# Side-chain replacements in a minibinder for the Intersectin-2 EH domain

The target is the EH domain of mouse Intersectin-2.

Target sequence: ERTKHDKQFDNLKPSGGYITGDQARTFFLQSGLPAPVLAEIWALSDLNKDGKMDQQEFSIAMKLIKLKLQGQQLPVVLPPIMKQPPMFS

Starting binder sequence: SSSFFLSPAERAAIKFRANIIEDIVEDGGMTKRVARDFWRTIDGSKHSKKVKRAVLKLLIKAVENQ

A model of the two together, with the target as the first chain:
């Protein structure tokens, strides 16, 4: 699951480990979710509030998109387990 | 074949949703209700009828396999 998100992130050709908000928006629009919903997902997943998205934040956004497509509500605050980086040594 | 051609954007949109459908199926969560809610998202989108038809077929298959 996370490996799949990492490949998708790499396919967007990040610069310095980040994709821009425009790259993210273009990709996430493929979900078919309305733009206001995607803006909410962005706000939840942009952990550093720096207006760009790294690999971890991208994976969080993809998980939130999956929740919305399943008909579930977005959390008000991200659960701590979603914030865990997979490769921290 | 049976359909005309899909644009690169249409192919990407189908692939995006197929990947999510696959993830939901792997979780064991592709109920008829979830498929309906998923469909409502695509049905209201700007995507072509070709994309919508392809996604519907994937959803029907996913529900049948749960």
């Amino acid at each position: 699951e996370r490996t799949k998100h990492d490949k998708q992130f790499d396919n967007l050709k990040p610069s310095g480990g980040y994709i821009t908000g425009d790259q993210a928006r273009t990709f996430f629009l493929q979900s078919g979710l309305p733009a206001p919903v995607l803006a909410e997902i962005w706000a939840l997943s942009d952990l550093n509030k720096d207006g760009k998205m790294d690999q971890q934040e991208f994976s969080i956004a993809m998980k939130l998109i999956k929740l919305k497509l399943q008909g579930q509500q977005l959390p008000v605050v991200l659960p701590p387990i979603m914030k865990q980086p997979p490769m921290f040594s | 074949s049976s359909s005309f051609f899909l644009s690169p954007a249409e192919r990407a949109a189908i692939k995006f949703r197929a990947n999510i459908i696959e993830d939901i199926v792997e979780d064991g969560g592709m109920t008829k209700r979830v498929a309906r809610d998923f469909w409502r998202t695509i049905d209201g989108s700007k995507h072509s009828k070709k994309v919508k038809r392809a996604v519907l077929k994937l959803l029907i298959k996913a529900v049948e396999n749960q």

All structures and outcomes described here are computed predictions, and none has been checked by experiment.

Design 1. Asp23Tyr, Asp27Leu and Phe38Val together score far below the starting binder, our first incumbent. Both aspartates form salt bridges in the incumbent, Asp23 with target Lys4 and Asp27 with target Lys66, while Phe38 rests against target Leu69. The variant cannot be placed reliably, perhaps because it gives up charge pairing and aromatic packing at once.

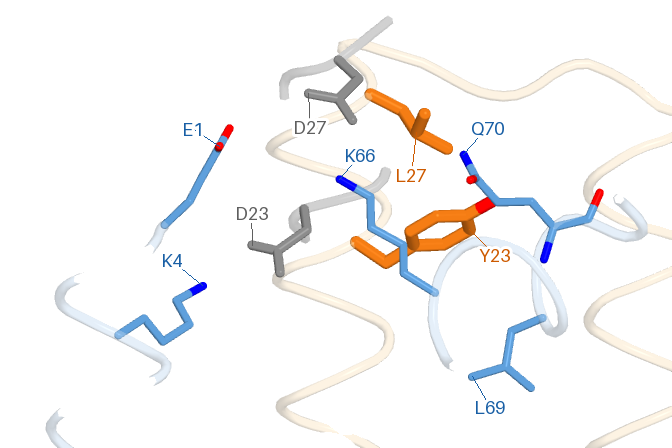
Asp23Tyr and Asp27Leu overlaid on the incumbent's pose near target Glu1, Lys4 and Lys66, with old side chains gray, new ones orange and target residues blue. The close-ups each come from a single predicted structure, whose polar contacts are dashed; a bond that most other predictions lack is treated as absent in the text.

Design 2. With Ala13Thr and Thr41Leu, predicted binding is much weaker. Ala13 only grazes target Gln30, whereas Thr41, on the binder's second helix, lies against target Leu33 and Leu69. Leucine looks chemically reasonable there, so the old contacts do not explain why no dependable complex emerges.

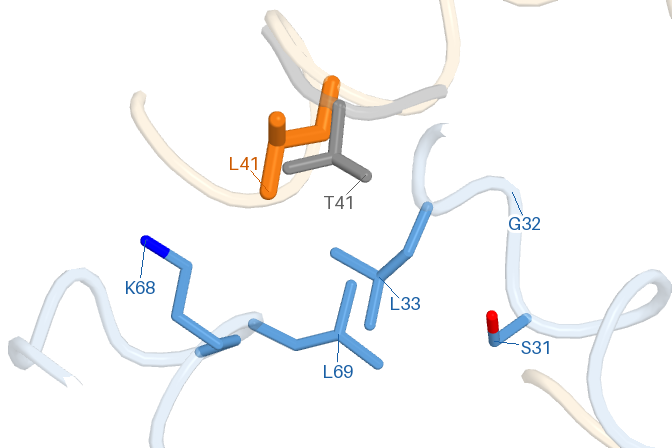
Thr41Leu beside target Gly32, Leu33 and Leu69.

Design 3. Ile24Val with Val34Leu is a predicted loss. Ile24 reaches target Lys66 and Gln70, but the shorter valine keeps only Gln70. Leu34, although larger than the valine it replaces, hardly meets that glutamine. Binder Asp37 also leaves target Gly71, while binder Arg17 picks up target Leu69. Both replacements remain hydrophobic, which suggests that shape matters here.

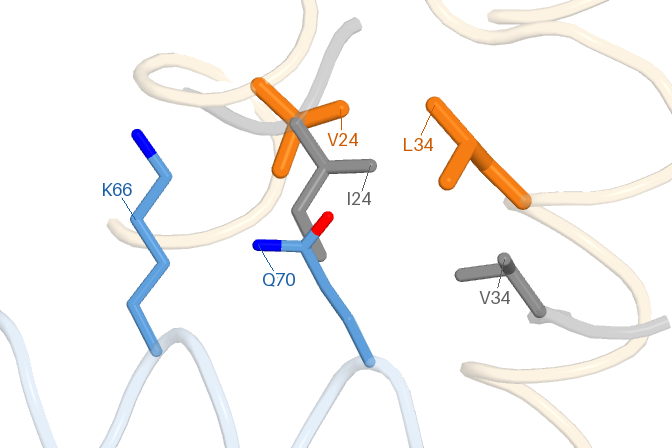
Ile24Val and Val34Leu with target Lys66 and Gln70.

Design 4. Asp27Gln and Phe38Ile are predicted to impair binding severely. Glutamine removes the like-charge pairing of Asp27 with target Glu1, but it cannot keep the salt bridge to target Lys66. Isoleucine takes away the ring lying against target Leu69. The binding mode becomes uncertain, as in design 1, which alters both positions too, so their effects remain entangled.

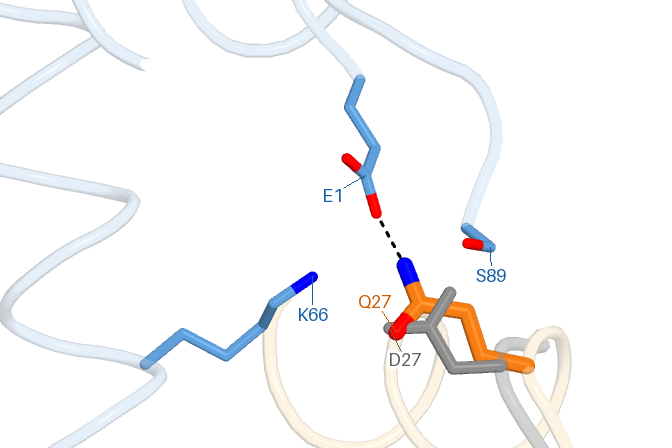
Asp27Gln among target Glu1, Lys66 and Ser89.

Design 5. The pair Asp23Thr and His47Ser is far inferior by the score. Threonine lacks the charge with which Asp23 engages target Lys4, while His47, in a binder loop, merely brushes target Leu29, Gln30 and Gly32. The salt bridge seems the costlier sacrifice, though there is no trustworthy model of the new interface to confirm it.

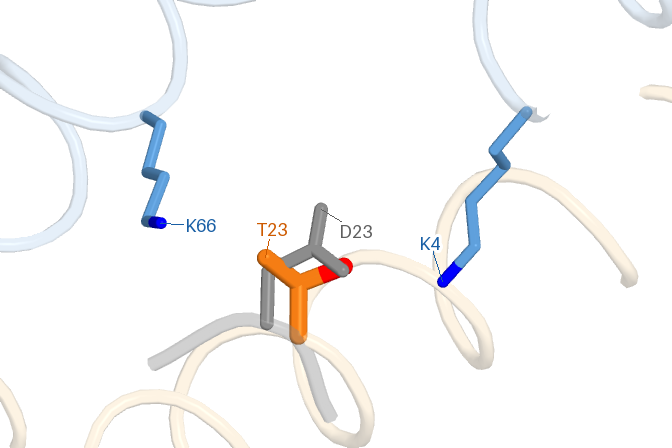
Asp23Thr superposed on the incumbent's pose, next to target Lys4 and Lys66.

Design 6. Combining Ala12Ile, Ile20Ala and His47Asn makes predicted binding weaker. Ile12 gains real contact with target Gln30, and Asn47 stays peripheral. Ile20 spans target Lys66 and Leu69, whereas alanine reaches only the lysine. On the second helix, binder Thr41 gains a hydrogen bond to the target's Leu69 backbone, but binder Val34, Asp37 and Thr41 lose target Gln70, Gly71 and Leu33, respectively. The bulk of Ile20 may help seat both helices.

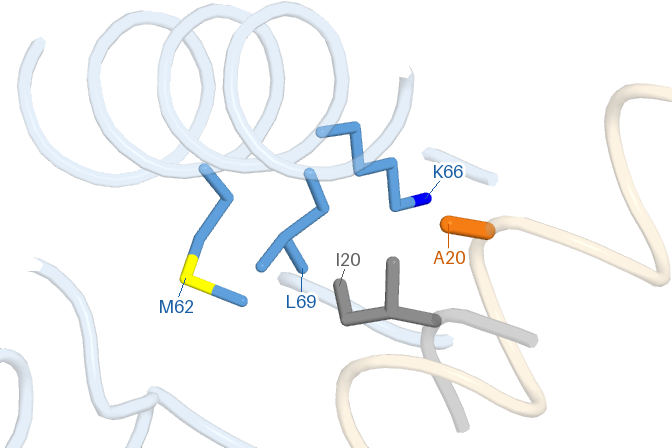
Ile20Ala facing target Met62, Lys66 and Leu69.

Design 7. Ala12Gln and Phe16Ile bring a large predicted loss. Ala12 is marginal to the interface, but Phe16 nestles among target Phe27, Gln30, Ser31, Met62 and Ile65. A shorter, branched side chain probably cannot fill this largely hydrophobic pocket as a flat ring does, which could explain why the variant finds no convincing position.

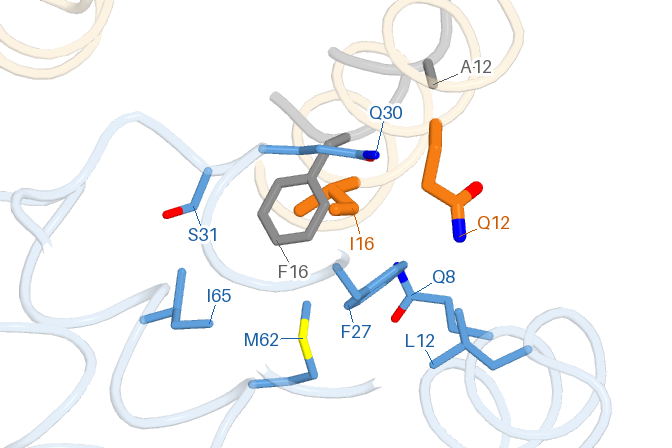
Phe16Ile and Ala12Gln with target Phe27, Gln30, Ser31, Met62 and Ile65.

Design 8. Phe16Glu plus Thr41Tyr scores far below the incumbent, still the starting binder. No reliable complex results. In the old arrangement, glutamate would bury a charge beside target Phe27 and Met62, and tyrosine would need more room by target Leu33 and Leu69. Either replacement could contribute.

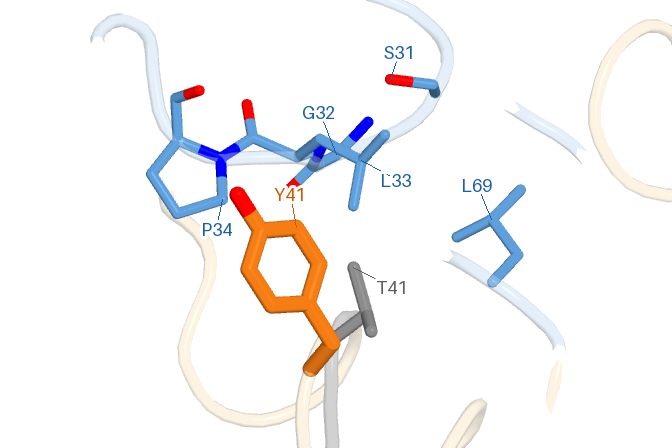
Thr41Tyr laid over the incumbent's pose near target Leu33, Pro34 and Leu69.

Design 9. Ala13Ile, Asp37Asn and Phe38Tyr are predicted to improve binding. Ile13 leans on target Gln30, which alanine scarcely reaches. Asn37 stays against target Gly71 and hydrogen-bonds to the target's Gln70 backbone, plausibly because its amide supplies a donor that aspartate lacks. Tyr38 keeps a ring on target Leu69 and adds a hydrogen bond between their main chains. The credit cannot be divided, and all three replacements pass into the new incumbent.

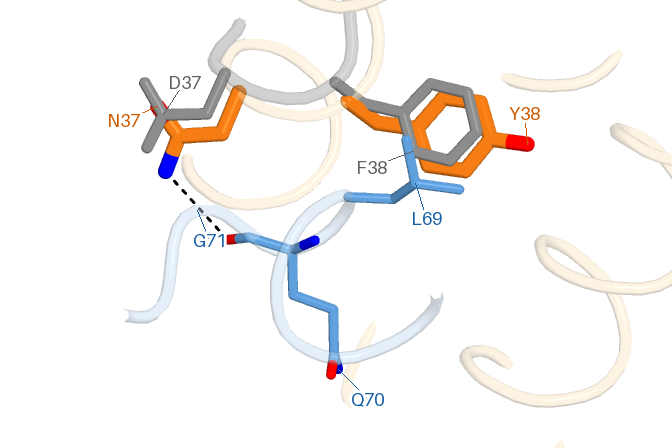
Asp37Asn and Phe38Tyr along target Leu69, Gln70 and Gly71.

Design 10. Adding Ile24Glu and Thr41Trp gives a design inferior by the score. Glu24 retains little of isoleucine's packing against target Lys66 and Gln70. Trp41 keeps target Leu69, reaches target Leu33 and hydrogen-bonds to the target's Lys68 backbone, so a large residue can fit here. However, packing shifts around target Gln30, and binder Glu22 and Asp23 lose their salt bridges to target Lys4. These losses apparently outweigh the new contacts.

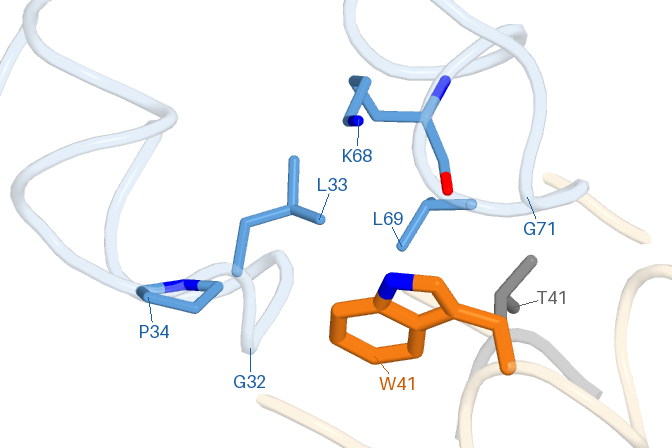
Thr41Trp near target Leu33, Lys68 and Leu69, with the old binder superposed on the new pose.

Design 11. Predicted binding is far weaker with Phe16Glu, Arg17Lys and Ile24Asn. These alter the ring in the target's Phe27 pocket, the residue bonded to the target's Ser31 backbone, and the hydrophobic contact with target Lys66 and Gln70. The variant has no well-defined placement. Charge in the pocket is again a likely culprit, though it is not tested alone.

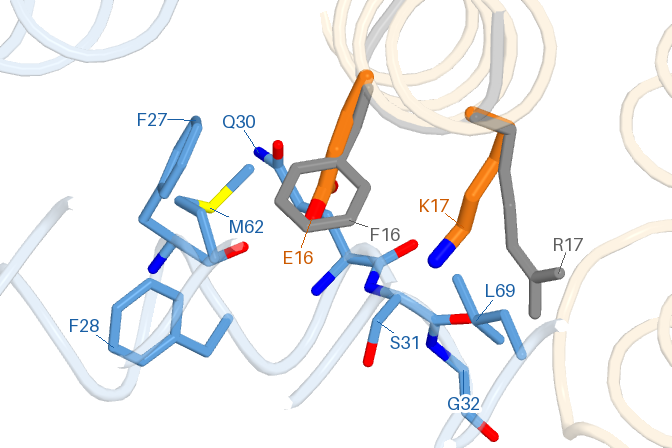
Phe16Glu and Arg17Lys overlaid on the incumbent's pose, with target Phe27, Gln30, Ser31 and Met62.

Design 12. Ala12Leu, Ile20Glu and Tyr38Arg produce a steep predicted loss. Ala12 sits at the rim, but Ile20 and Tyr38 both cover target Leu69. Surrounding that leucine with charged groups would presumably cost hydration and nonpolar packing, even with target Lys66 close to the glutamate. The modelled complex is too uncertain to inspect.

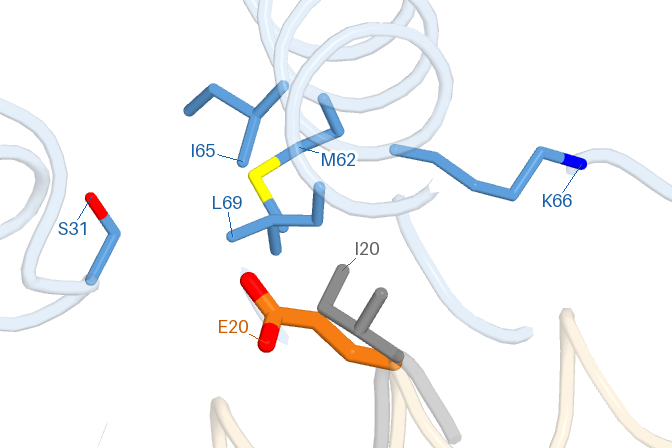
Ile20Glu among target Met62, Ile65, Lys66 and Leu69.

Design 13. Lys49Ala and Glu64Ala leave predicted binding essentially unchanged. Both positions lie on the binder's third helix and make no persistent contact with the target before or after, so their charges seem dispensable for recognition. The incumbent stays.

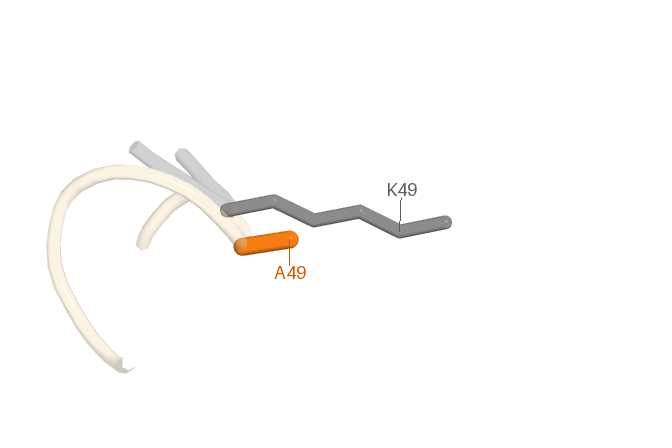
Lys49Ala, with no target residue near enough to draw.

Design 14. Ile14Val with Gly29Glu scores about level with the incumbent. Binder position 14 remains off the interface, while Glu29 extends from a loop to hydrogen-bond with target Gln70. Binder Ser45 meets target Gly32 and binder His47 bonds to the target's Gln30 backbone, but binder Tyr38 loses its main-chain bond to target Leu69. The changes may cancel, and neither replacement is kept.

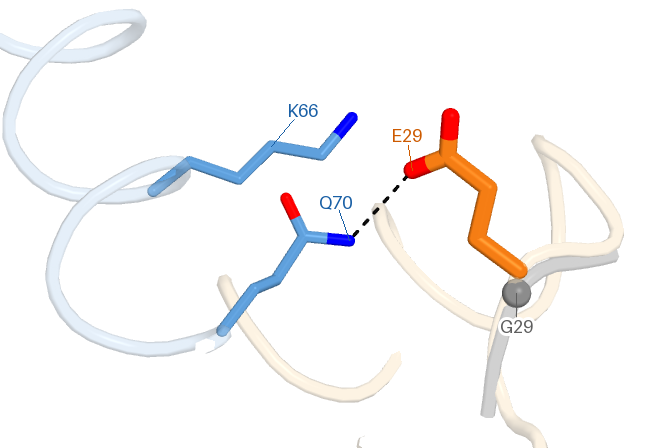
Gly29Glu beside target Lys66 and Gln70.

Design 15. With Phe4Tyr and Arg17Asn, predicted binding is much stronger. Binder position 4 has no lasting target contact with either ring. Arg17 hydrogen-bonds to the backbone of target Ser31, and the shorter asparagine bonds to that of target Gln30 instead. Binder Thr41 and Ser45 now meet target Gly32, and binder His47 bonds to the Gln30 backbone too, although binder Phe16 loses target Ile65. Asparagine may let the binder settle closer here, but its effect is not isolated. Both replacements enter the new incumbent.

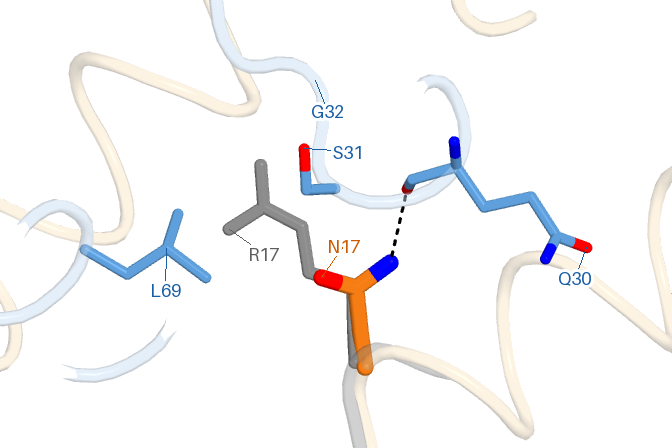
Arg17Asn with target Gln30, Ser31, Gly32 and Leu69.

Design 16. Asn19His and Ile42Ser score far below the incumbent. Asn19 only skims target Lys4 and Gln8, as Ile42 does target Ser31, so direct contacts hardly explain the absence of a credible complex. One possibility is that Ile42 supports the binder's own fold, which a small polar serine would do poorly.

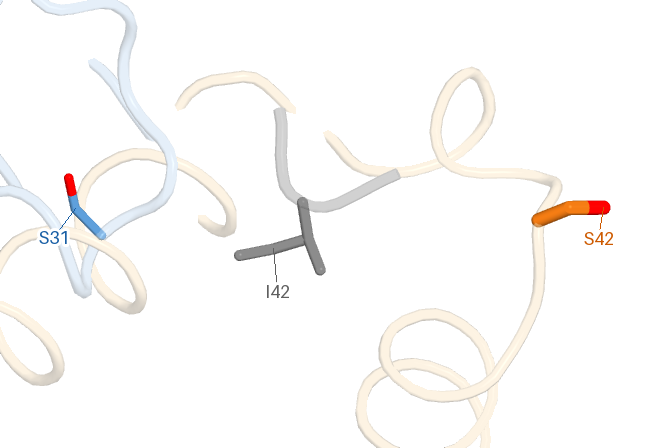
Ile42Ser placed on the incumbent's pose near target Ser31.

Design 17. Ser3Trp, Leu6Met and Glu22Asp yield neither a predicted gain nor a loss. The first two lie in a binder loop that does not steadily engage the target. Asp22, a methylene shorter than glutamate, loses the salt bridge to target Lys4 and keeps only a glancing contact. That bridge therefore looks expendable, perhaps because binder Asp23 pairs with the same lysine. The incumbent is retained.

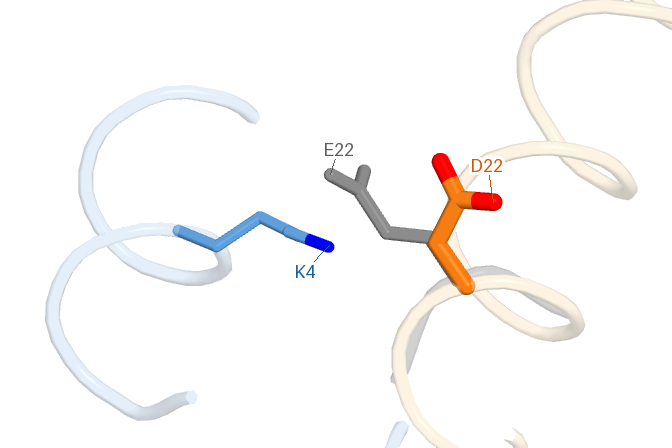
Glu22Asp opposite target Lys4.

Design 18. Phe16Ile together with Ile24Ala is predicted to impair binding greatly. The first removes the ring held among target Phe27, Gln30, Ser31 and Met62, and the second trims the side chain lying against target Lys66 and Gln70. No binding mode can be assigned with confidence, probably because too much fitted nonpolar surface is gone.

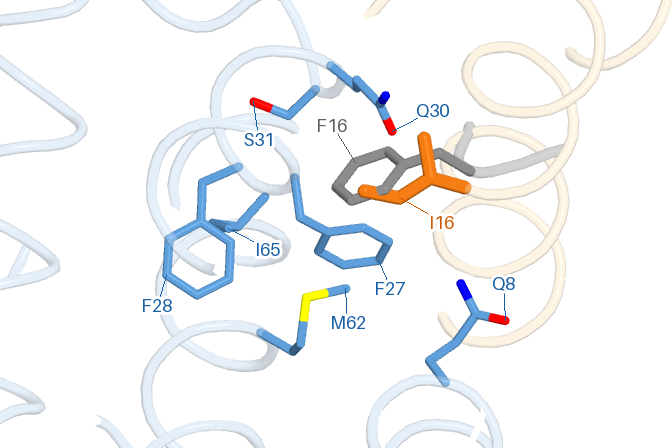
Phe16Ile surrounded by target Phe27, Gln30, Ser31, Met62 and Ile65.

The best binder overall is design 15, which scores far above the start and has a confidently modelled interface. It carries Phe4Tyr, Ala13Ile, Arg17Asn, Asp37Asn and Phe38Tyr.

Final binder sequence: SSSYFLSPAERAIIKFNANIIEDIVEDGGMTKRVARNYWRTIDGSKHSKKVKRAVLKLLIKAVENQ

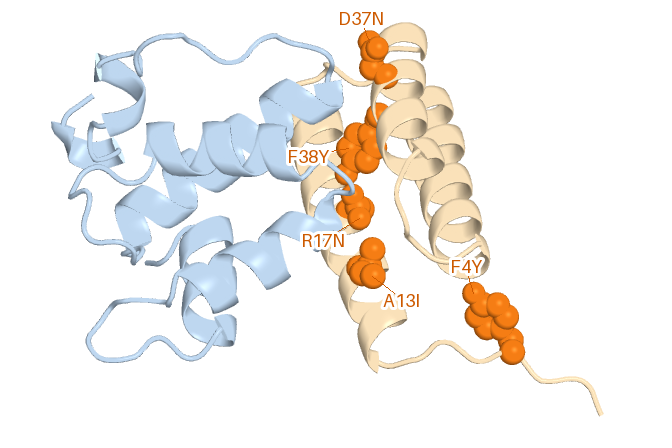
The final complex, with the target pale blue, the binder pale orange and the side chains that differ from the start as orange spheres.

For this target, the predictions favor a closely fitted hydrophobic center. Binder Phe16 fills the pocket by target Phe27 and Met62, binder Ile20 and Ile24 cover the target helix from Met62 to Gln70, and an aromatic ring at binder position 38 lies on target Leu69. Beside this center, they favor acidic residues at binder positions 23 and 27, paired with target Lys4 and Lys66. The salt bridge from binder Glu22 appears less important.

Around the edge, predicted gains accompany isoleucine at binder position 13, against target Gln30, and asparagines at binder positions 17 and 37. Asn17 bonds to the target's Gln30 backbone, while Asn37 rests on target Gly71, its earlier hydrogen bond no longer seen in the final model. Binder Val34 against target Gln70, and binder Thr41, Ser45 and His47 along target Gln30 to Leu33, complete the surface.

The models argue against shrinking or charging the central hydrophobic residues, neutralizing binder Asp23 or Asp27, enlarging binder Thr41, or assuming that lightly contacting residues such as binder Asn19 and Ile42 are free to change. Because every design combines replacements, these preferences are inferences, best supported where a pattern recurs, as it does for binder Phe16 and Ile24.